# Side-chain swaps in a nanobody against a DUF982 protein

The target is a DUF982 domain-containing protein from Mesorhizobium liriopis.

Target sequence: MEHLSFHTPLVIFARDPSEVVLISTVAEALAFLFVRAQREDNRHWKAALESCRIAELGRGTTTAARSTFVAAIRQAGMLVDVNLAAI

Starting nanobody, numbered sequentially along the chain: QVQLQESGGGLVQAGSSLRLACAATGSGFIFNLMGWYRQAPGKQRGMVAIINAGGDTRYADSVKGRFTISRDNAKNTVYLQMNSLKPEDTATYYCHAKRVRVIRGRADPYDYWGQGTQVTVSS

Co-folded model of the target and the binder:
């Protein structure tokens, strides 16, 4: 299935906290959430997973998926940049 | 040319406070991250505290509750308020800044480092 793109990409810390990655699509966000699910077993992580899955199924929005993903990443202390225009 | 200049280090007694500052000059941009790392003799350089442009912070466990990082984006300056200093905090403290650009759909980070400022805490 085609994956929806975020209007504004995100920069987050990767698996190694010295590395950063760009997250630009719902699919990329979902993959990241899934890989780290055991480490981040909390309400924000679960909400982001659900919102991203719902968006991929065509029943949710990319805006909601992005918002829940940002909240999960911020709560986990992994957020680098939510707005590339702010660079 | 980007330059990071630390200030505020020194020799203090345990229980004292210090405030470090790091001003960035020569950039036409706000850094995505700014922060402080420290290195004691015989040890690896480790993260102390980092802060993004939006104000989200992250601390090493050893300094939580004692240190506070903040930044002034208009002055391109990052601060570290260090309270309840312990001898274990003795180290050279380095200012760090990261700029992240997007090139060909990928994050392209660049890291800048200051020269370091010594903090020595005596018992």
């Amino acid at each position: 299935m085609e994956h929806l793109s975020f209007h504004t990409p995100l920069v987050i810390f990767a698996r190694d906290p010295s590395e950063v990655v760009l997250i630009s699509t719902v699919a990329e966000a979902l993959a990241f959430l899934f890989v780290r699910a055991q480490r981040e077993d909390n309400r924000h992580w679960k909400a982001a997973l659900e919102s991203c899955r719902i968006a991929e199924l065509g029943r949710g929005t990319t805006t909601a998926a992005r918002s829940t993903f940002v909240a999960a990443i911020r709560q986990a202390g992994m957020l680098v940049d939510v707005n590339l225009a702010a660079i | 040319q980007v330059q990071l200049q630390e200030s505020g280090g020194g020799l203090v007694q345990a229980g004292s406070s210090l405030r470090l500052a790091c001003a960035a000059t020569g950039s036409g941009f706000i850094f995505n991250l700014m922060g402080w790392y420290r290195q004691a003799p015989g040890k690896q350089r480790g993260m102390v505290a980092i802060i993004n442009a939006g104000g989200d912070t992250r601390y090493a466990d050893s300094v939580k509750g004692r240190f506070t990082i903040s930044r002034d984006n208009a002055k391109n300056t990052v601060y570290l308020q260090m309270n309840s200093l312990k001898p274990e905090d003795t180290a050279t403290y380095y200012c760090h800044a990261k700029r992240v650009r997007v090139i060909r759909g990928r994050a392209d980070p660049y890291d800048y480092w200051g020269q370091g400022t010594q903090v020595t805490v005596s018992s």

Every structure and outcome here comes from prediction, and none has been measured.

1. What happens on changing the binder's asparagine 52 to tyrosine, at a CDR2 position that hydrogen-bonds to the backbone of target Leu79? Predicted affinity falls sharply, and the starting design stays as the template, the best design so far. Tyr52 trades the hydrogen bond for packing against target Phe13 and Leu79, and the nanobody shifts, rearranging other contacts. The ring is probably too bulky for this spot.

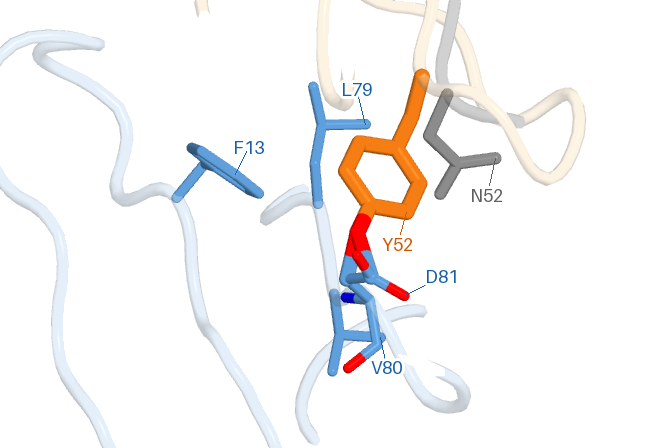
Asparagine 52 to tyrosine, with the old side chain gray, the new one orange, and target Phe13, Leu79, Val80 and Asp81 blue. The close-ups each come from a single predicted structure, whose polar contacts are dashed; the text goes by what most predictions agree on, which may be fewer bonds.

2. Binder Arg106, in CDR3, only grazes target Leu22, so what comes of arginine 106 to lysine? The modelled interaction is about as strong as before, and the template is kept. Lysine brushes Leu22 just as lightly, which suggests that neither side chain contributes much.

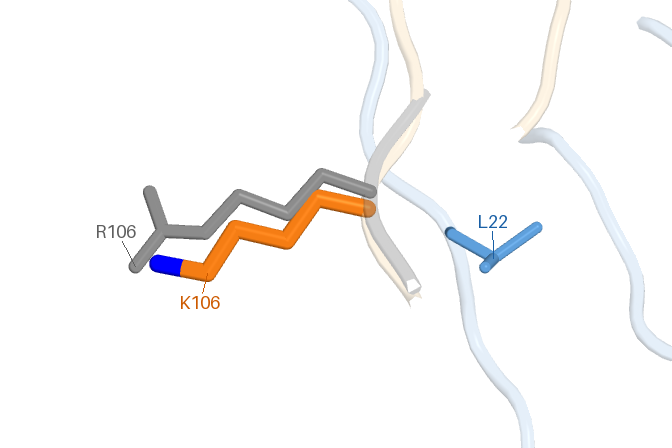
Arginine 106 to lysine, beside target Leu22.

3. How does leucine 33 to tryptophan fare in CDR1, where the binder's leucine rests against target Phe13 and Val80? The swap is predicted to destabilize the complex greatly. Trp33 keeps those partners, packs against target Leu79 and hydrogen-bonds to its backbone, but binder Lys98 loses target Val20. Fitting in so large a ring may strain the surrounding interface.

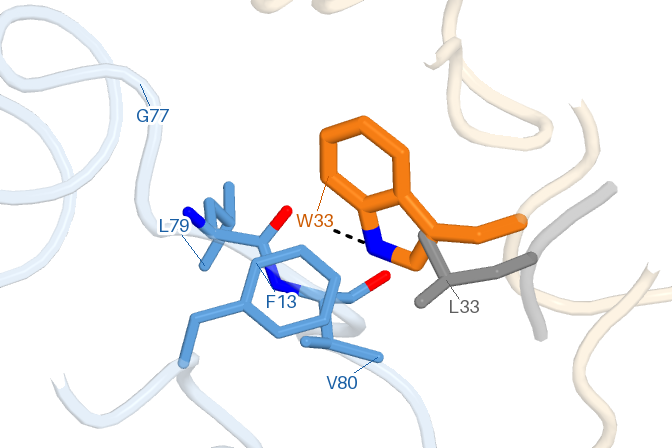
Leucine 33 to tryptophan, with target Phe13, Gly77, Leu79 and Val80.

4. What about leucine 33 to lysine, facing the same target Phe13 and Val80? This mutant shows a large predicted loss. It cannot be placed reliably on the target, so its contacts are unknown. A likely cause is the cost of stripping water from a charged group to set it against nonpolar side chains.

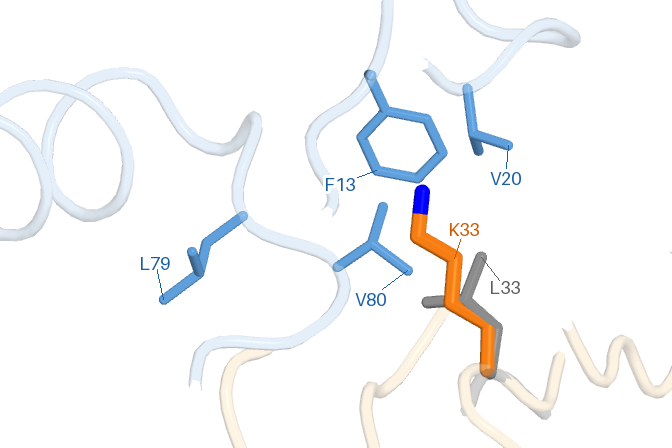
Leucine 33 to lysine, overlaid on the template's pose near target Phe13, Val20, Leu79 and Val80.

5. The binder's CDR2 forms a salt bridge from Asp56 to Arg74 on a target helix, so what does aspartate 56 to asparagine do? The modelled interaction gets much weaker. Asn56 still lies against Arg74, with a hydrogen bond replacing the salt bridge. Binder Ile50 gains target Pro17, while target Phe13 gains binder Arg58 and loses binder Leu33. Giving up the charge pairing in a side chain of unchanged size may explain the drop.

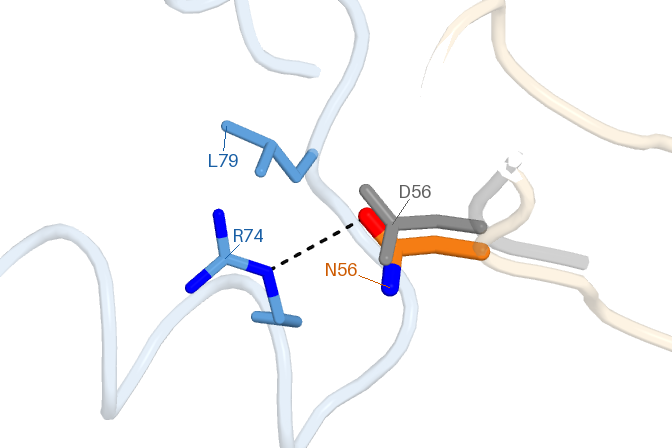
Aspartate 56 to asparagine, with target Arg74 and Leu79.

6. What follows from valine 102 to aspartate, where the binder's CDR3 leans on target Leu22 and Leu84? Predicted affinity falls steeply, and no dependable arrangement of the complex emerges. The leucines offer a carboxylate neither a countercharge nor a side-chain hydrogen bond, which probably makes it costly to bury.

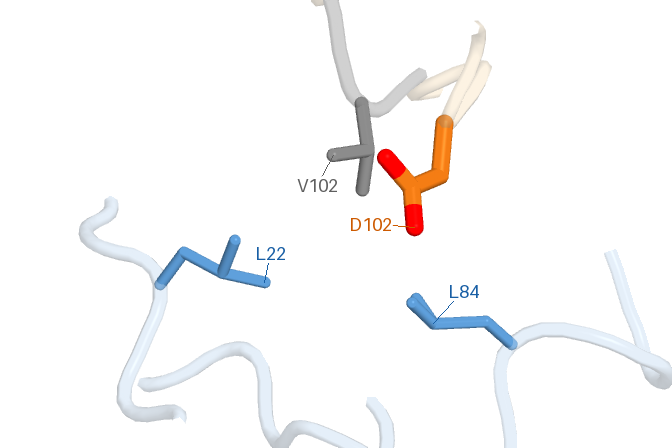
Valine 102 to aspartate, overlaid on the template's pose beside target Leu22 and Leu84.

7. Back at the binder's contact with target Phe13 and Val80, how does leucine 33 to aspartate compare? It is far inferior to the template by the score. As with lysine, the nanobody's placement is uncertain. Since charges of both signs fare badly, this patch seems to call for a nonpolar partner.

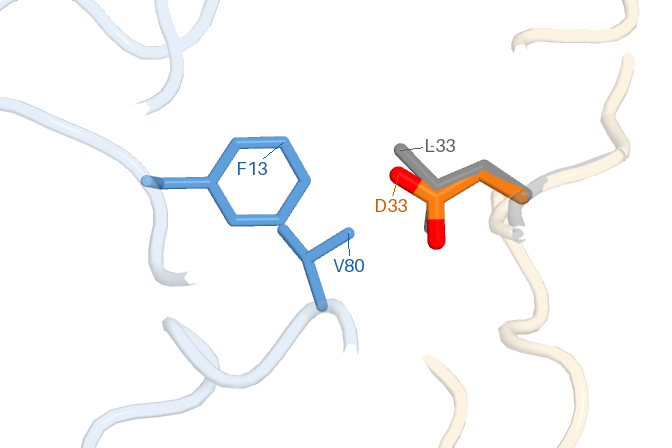
Leucine 33 to aspartate, overlaid on the template's pose beside target Phe13 and Val80.

8. What is the effect of isoleucine 30 to phenylalanine, at a binder CDR1 position that just brushes target Ile87? Predicted affinity holds roughly level, and the swap is not kept. Phe30 finds no lasting contact with the target, so its extra surface apparently goes unused.

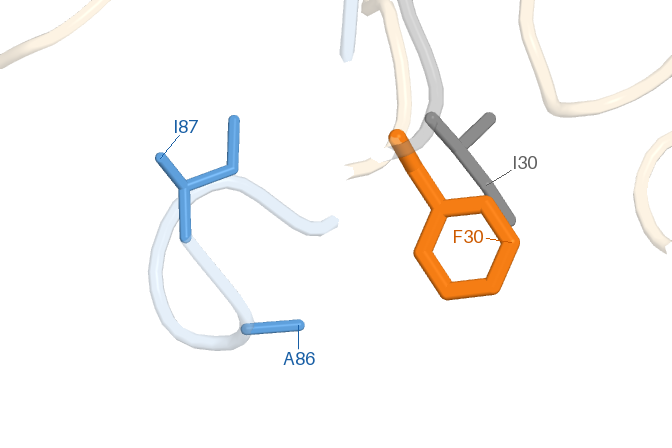
Isoleucine 30 to phenylalanine, near target Ala86 and Ile87.

9. And isoleucine 30 to leucine, at that same faint contact with target Ile87? The mutant is about equal by the score, leaving the template as it is. Leu30 has no consistent target partner either, suggesting that this position lies on the fringe of the interface.

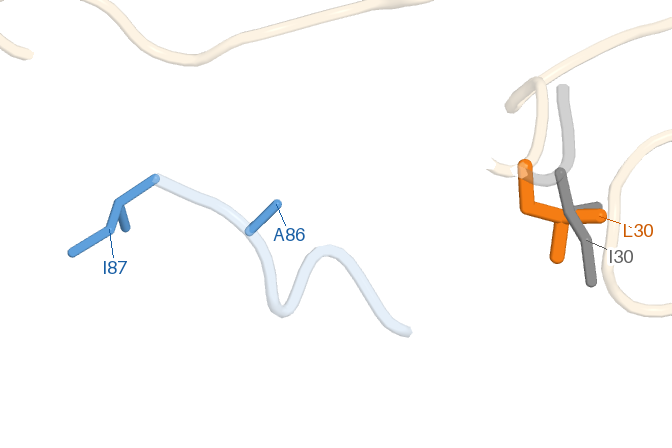
Isoleucine 30 to leucine, near target Ala86 and Ile87.

10. What does asparagine 52 to aspartate bring, given the binder asparagine's hydrogen bond to the backbone of target Leu79? It is predicted to stabilize the complex, and this mutant becomes the template. Asp52 only skims target Leu79 and Val80, and the nanobody shifts. Binder Arg58 now hydrogen-bonds to the backbone of target Ala14 and Arg15, binder Ile50 moves from target Phe13 to Leu79, and binder Asp56 stops packing against target Arg74 but keeps the salt bridge. The benefit probably comes from this new seating, since aspartate itself touches so little.

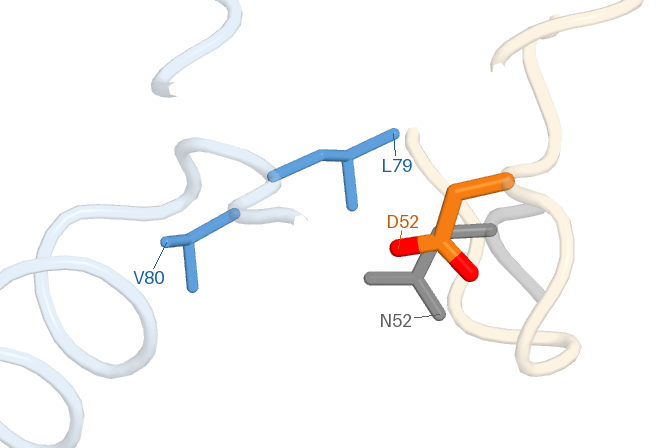
Asparagine 52 to aspartate, with target Leu79 and Val80.

11. In the new template, binder Val100 of CDR3 sits against target Val11, Phe13 and Val20, so how does valine 100 to threonine turn out? The result is a large predicted loss, with no trustworthy placement on the target. Threonine has nearly the shape of valine but replaces a methyl with a hydroxyl, so polarity on these nonpolar strand residues is the likely trouble.

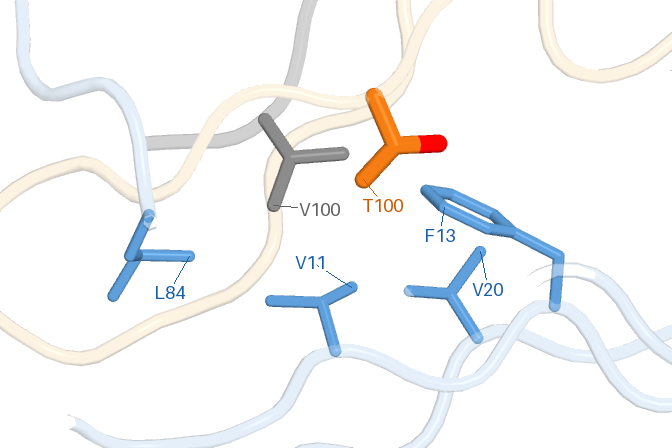
Valine 100 to threonine, with target Val11, Phe13, Val20 and Leu84.

12. What happens with valine 102 to tyrosine, where the binder meets target Leu22 and Leu84? The modelled interaction gets weaker, so valine stays. Tyr102 keeps both leucines, reaches target Pro9 and Ala86, and forms a backbone-to-backbone hydrogen bond with target Ile87. These added contacts do not explain the loss, though a ring may fit less comfortably than a compact side chain.

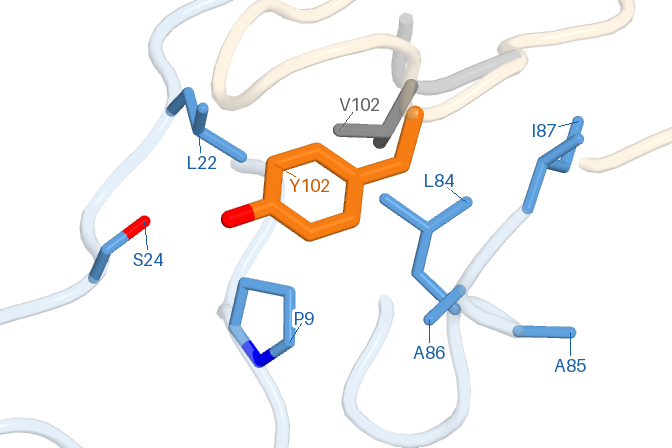
Valine 102 to tyrosine, with target residues including Pro9, Leu22, Leu84, Ala86 and Ile87.

13. How does aspartate 56 to tyrosine play out at the binder's salt bridge with target Arg74? Predicted affinity rises, and Tyr56 joins Asp52 in the template. The tyrosine hydrogen-bonds to Arg74 and packs against it, while binder Asn32 picks up target Phe13. Asparagine made the same kinds of contact with Arg74 on the earlier template, so the difference may lie in the broad aromatic face, which generally pairs well with arginine and could make up for the missing charge.

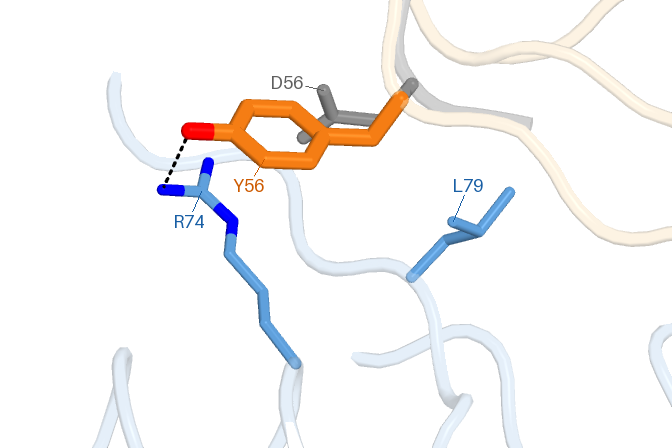
Aspartate 56 to tyrosine, with target Arg74 and Leu79.

14. What of valine 102 to phenylalanine, again at the binder's contact with target Leu22 and Leu84? This mutant is inferior to the template by the score. Phe102 holds both leucines and adds target Pro9, but binder Val100 loses target Val20. With both aromatic swaps falling short, bulk is a likelier cause than tyrosine's hydroxyl.

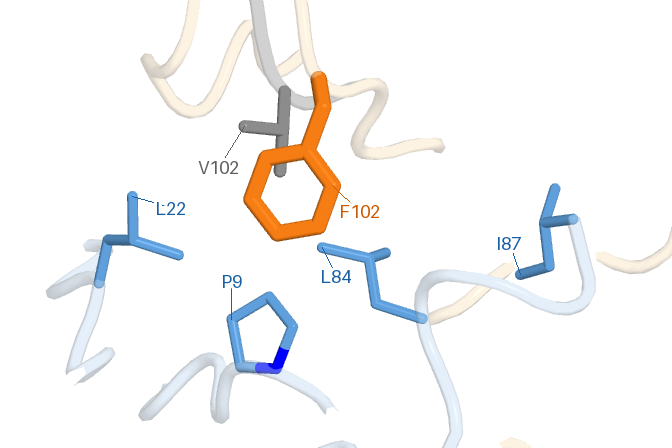
Valine 102 to phenylalanine, with target Pro9, Leu22, Leu84 and Ile87.

15. Where binder Arg106 lightly brushes target Leu22, what does arginine 106 to methionine do? There is no clear predicted gain or loss, and arginine remains. Methionine makes the same marginal contact, so the positive charge here appears to matter little.

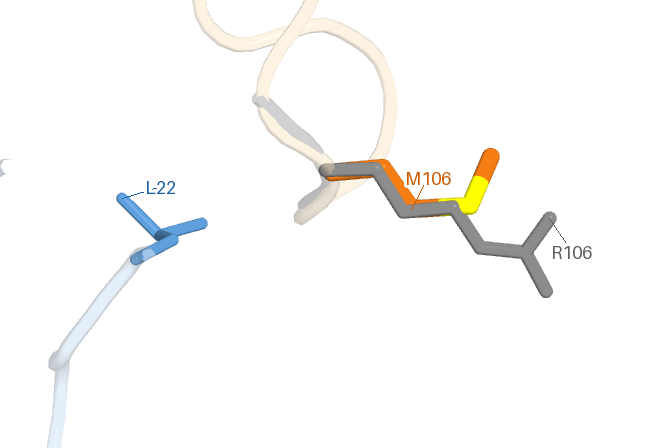
Arginine 106 to methionine, beside target Leu22.

16. Binder Asn32, in CDR1, lies against target Phe13 and hydrogen-bonds to target Asp81, so what comes of asparagine 32 to arginine? The modelled interaction gets stronger, and Arg32 is carried forward in the template. It forms a salt bridge with Asp81 and packs against target Leu84. Binder Val100 exchanges target Val11 and Val20 for Leu84, while binder Val102 gains target Ala86 and a backbone-to-backbone hydrogen bond with Ile87. The charge pairing probably helps, perhaps along with the closer fit of CDR3 to the target's tail.

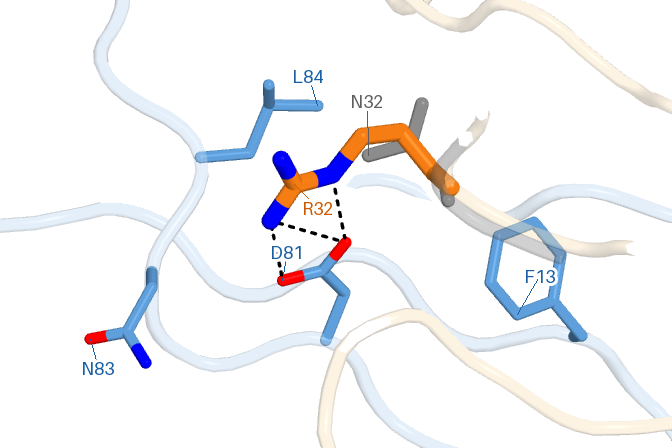
Asparagine 32 to arginine, with target Phe13, Asp81, Asn83 and Leu84.

17. What results from aspartate 52 to leucine, when the binder's aspartate hardly reaches target Leu79 and Val80? The swap is predicted to destabilize the complex severely and is dropped. Leu52 packs against target Phe13, Leu79, Val80 and Asp81, and binder Leu33 gains target Pro17. Binder Arg58, however, leaves target Ala14 and Arg15 for Leu79 and the backbone of Gly77. As with tyrosine, a greasier, bulkier residue here seems to disturb how CDR2 sits.

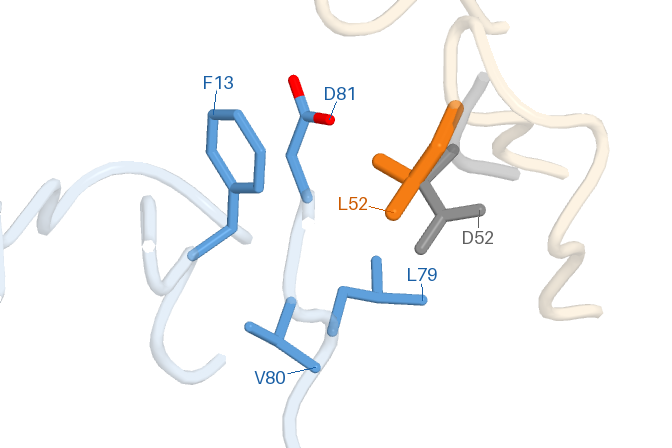
Aspartate 52 to leucine, with target Phe13, Leu79, Val80 and Asp81.

18. With binder Leu33 resting on target Phe13, how does leucine 33 to valine fare? Predicted affinity is essentially unchanged, so the template keeps leucine. Val33 touches target Phe13 and Leu79, while binder Arg58 loses its hydrogen bonds to the backbone of target Ala14 and Arg15. These changes may offset each other, and a modest aliphatic side chain appears to be enough here.

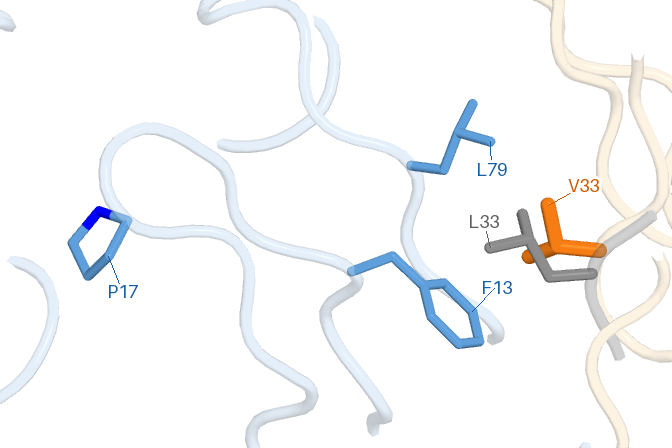
Leucine 33 to valine, with target Phe13, Pro17 and Leu79.

19. What does valine 100 to phenylalanine do, now that the binder's valine contacts target Phe13 and Leu84? It brings a large predicted loss, and the template stands. Phe100 keeps those partners and adds target Val11 and Val20, but binder Ile50 loses target Pro17 and binder Pro109 loses target Val20. The ring may act as a wedge, lifting other parts of the nanobody away.

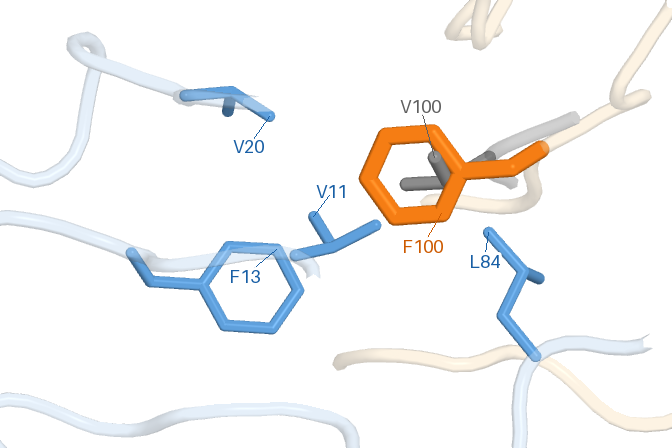
Valine 100 to phenylalanine, with target Val11, Phe13, Val20 and Leu84.

The best design overall combines asparagine 32 to arginine, asparagine 52 to aspartate and aspartate 56 to tyrosine. It is far superior to the starting nanobody by the score, and its interface is predicted with confidence.

Final sequence: QVQLQESGGGLVQAGSSLRLACAATGSGFIFRLMGWYRQAPGKQRGMVAIIDAGGYTRYADSVKGRFTISRDNAKNTVYLQMNSLKPEDTATYYCHAKRVRVIRGRADPYDYWGQGTQVTVSS

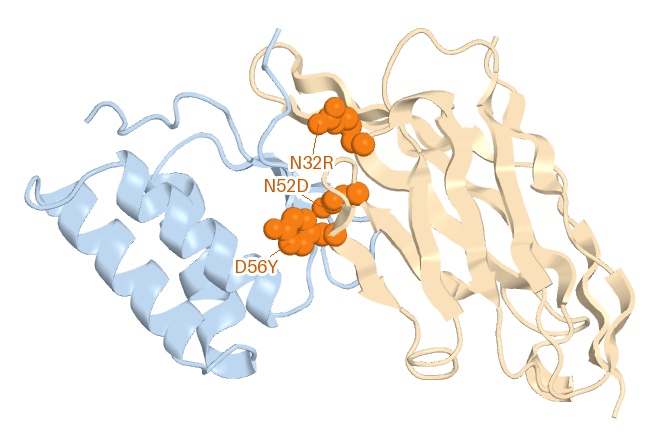
The whole final complex, with the target pale blue, the binder pale orange and the side chains that differ from the start as orange spheres.

What, then, does this target want from a binder? The predictions favor compact aliphatic side chains against its nonpolar surface: leucine or valine at binder position 33 on target Phe13, valine at 100 on target Phe13 and Leu84, and valine at 102 on target Leu22, Leu84 and Ala86. Around that core they favor arginine at 32 to pair with target Asp81, tyrosine at 56 to lie against and hydrogen-bond to target Arg74, and a small polar residue at 52, where aspartate does best of those tried.

Other binder residues support the modelled interface but are untested by swaps. Ile50 meets target Pro17 and Leu79, Arg58 hydrogen-bonds to the backbone of target Ala14 and Arg15, Lys98 lies against target Phe13 and Val20, and Pro109 also rests on Val20.

The predictions argue against charge at binder position 33, aspartate at 102, even a hydroxyl at 100, asparagine at 56 and leucine at 52. They also disfavor the aromatic rings tried at 33, 52, 100 and 102, even though each touches more of the target than the residue it replaces. The swaps at the outlying positions 30 and 106 make little predicted difference.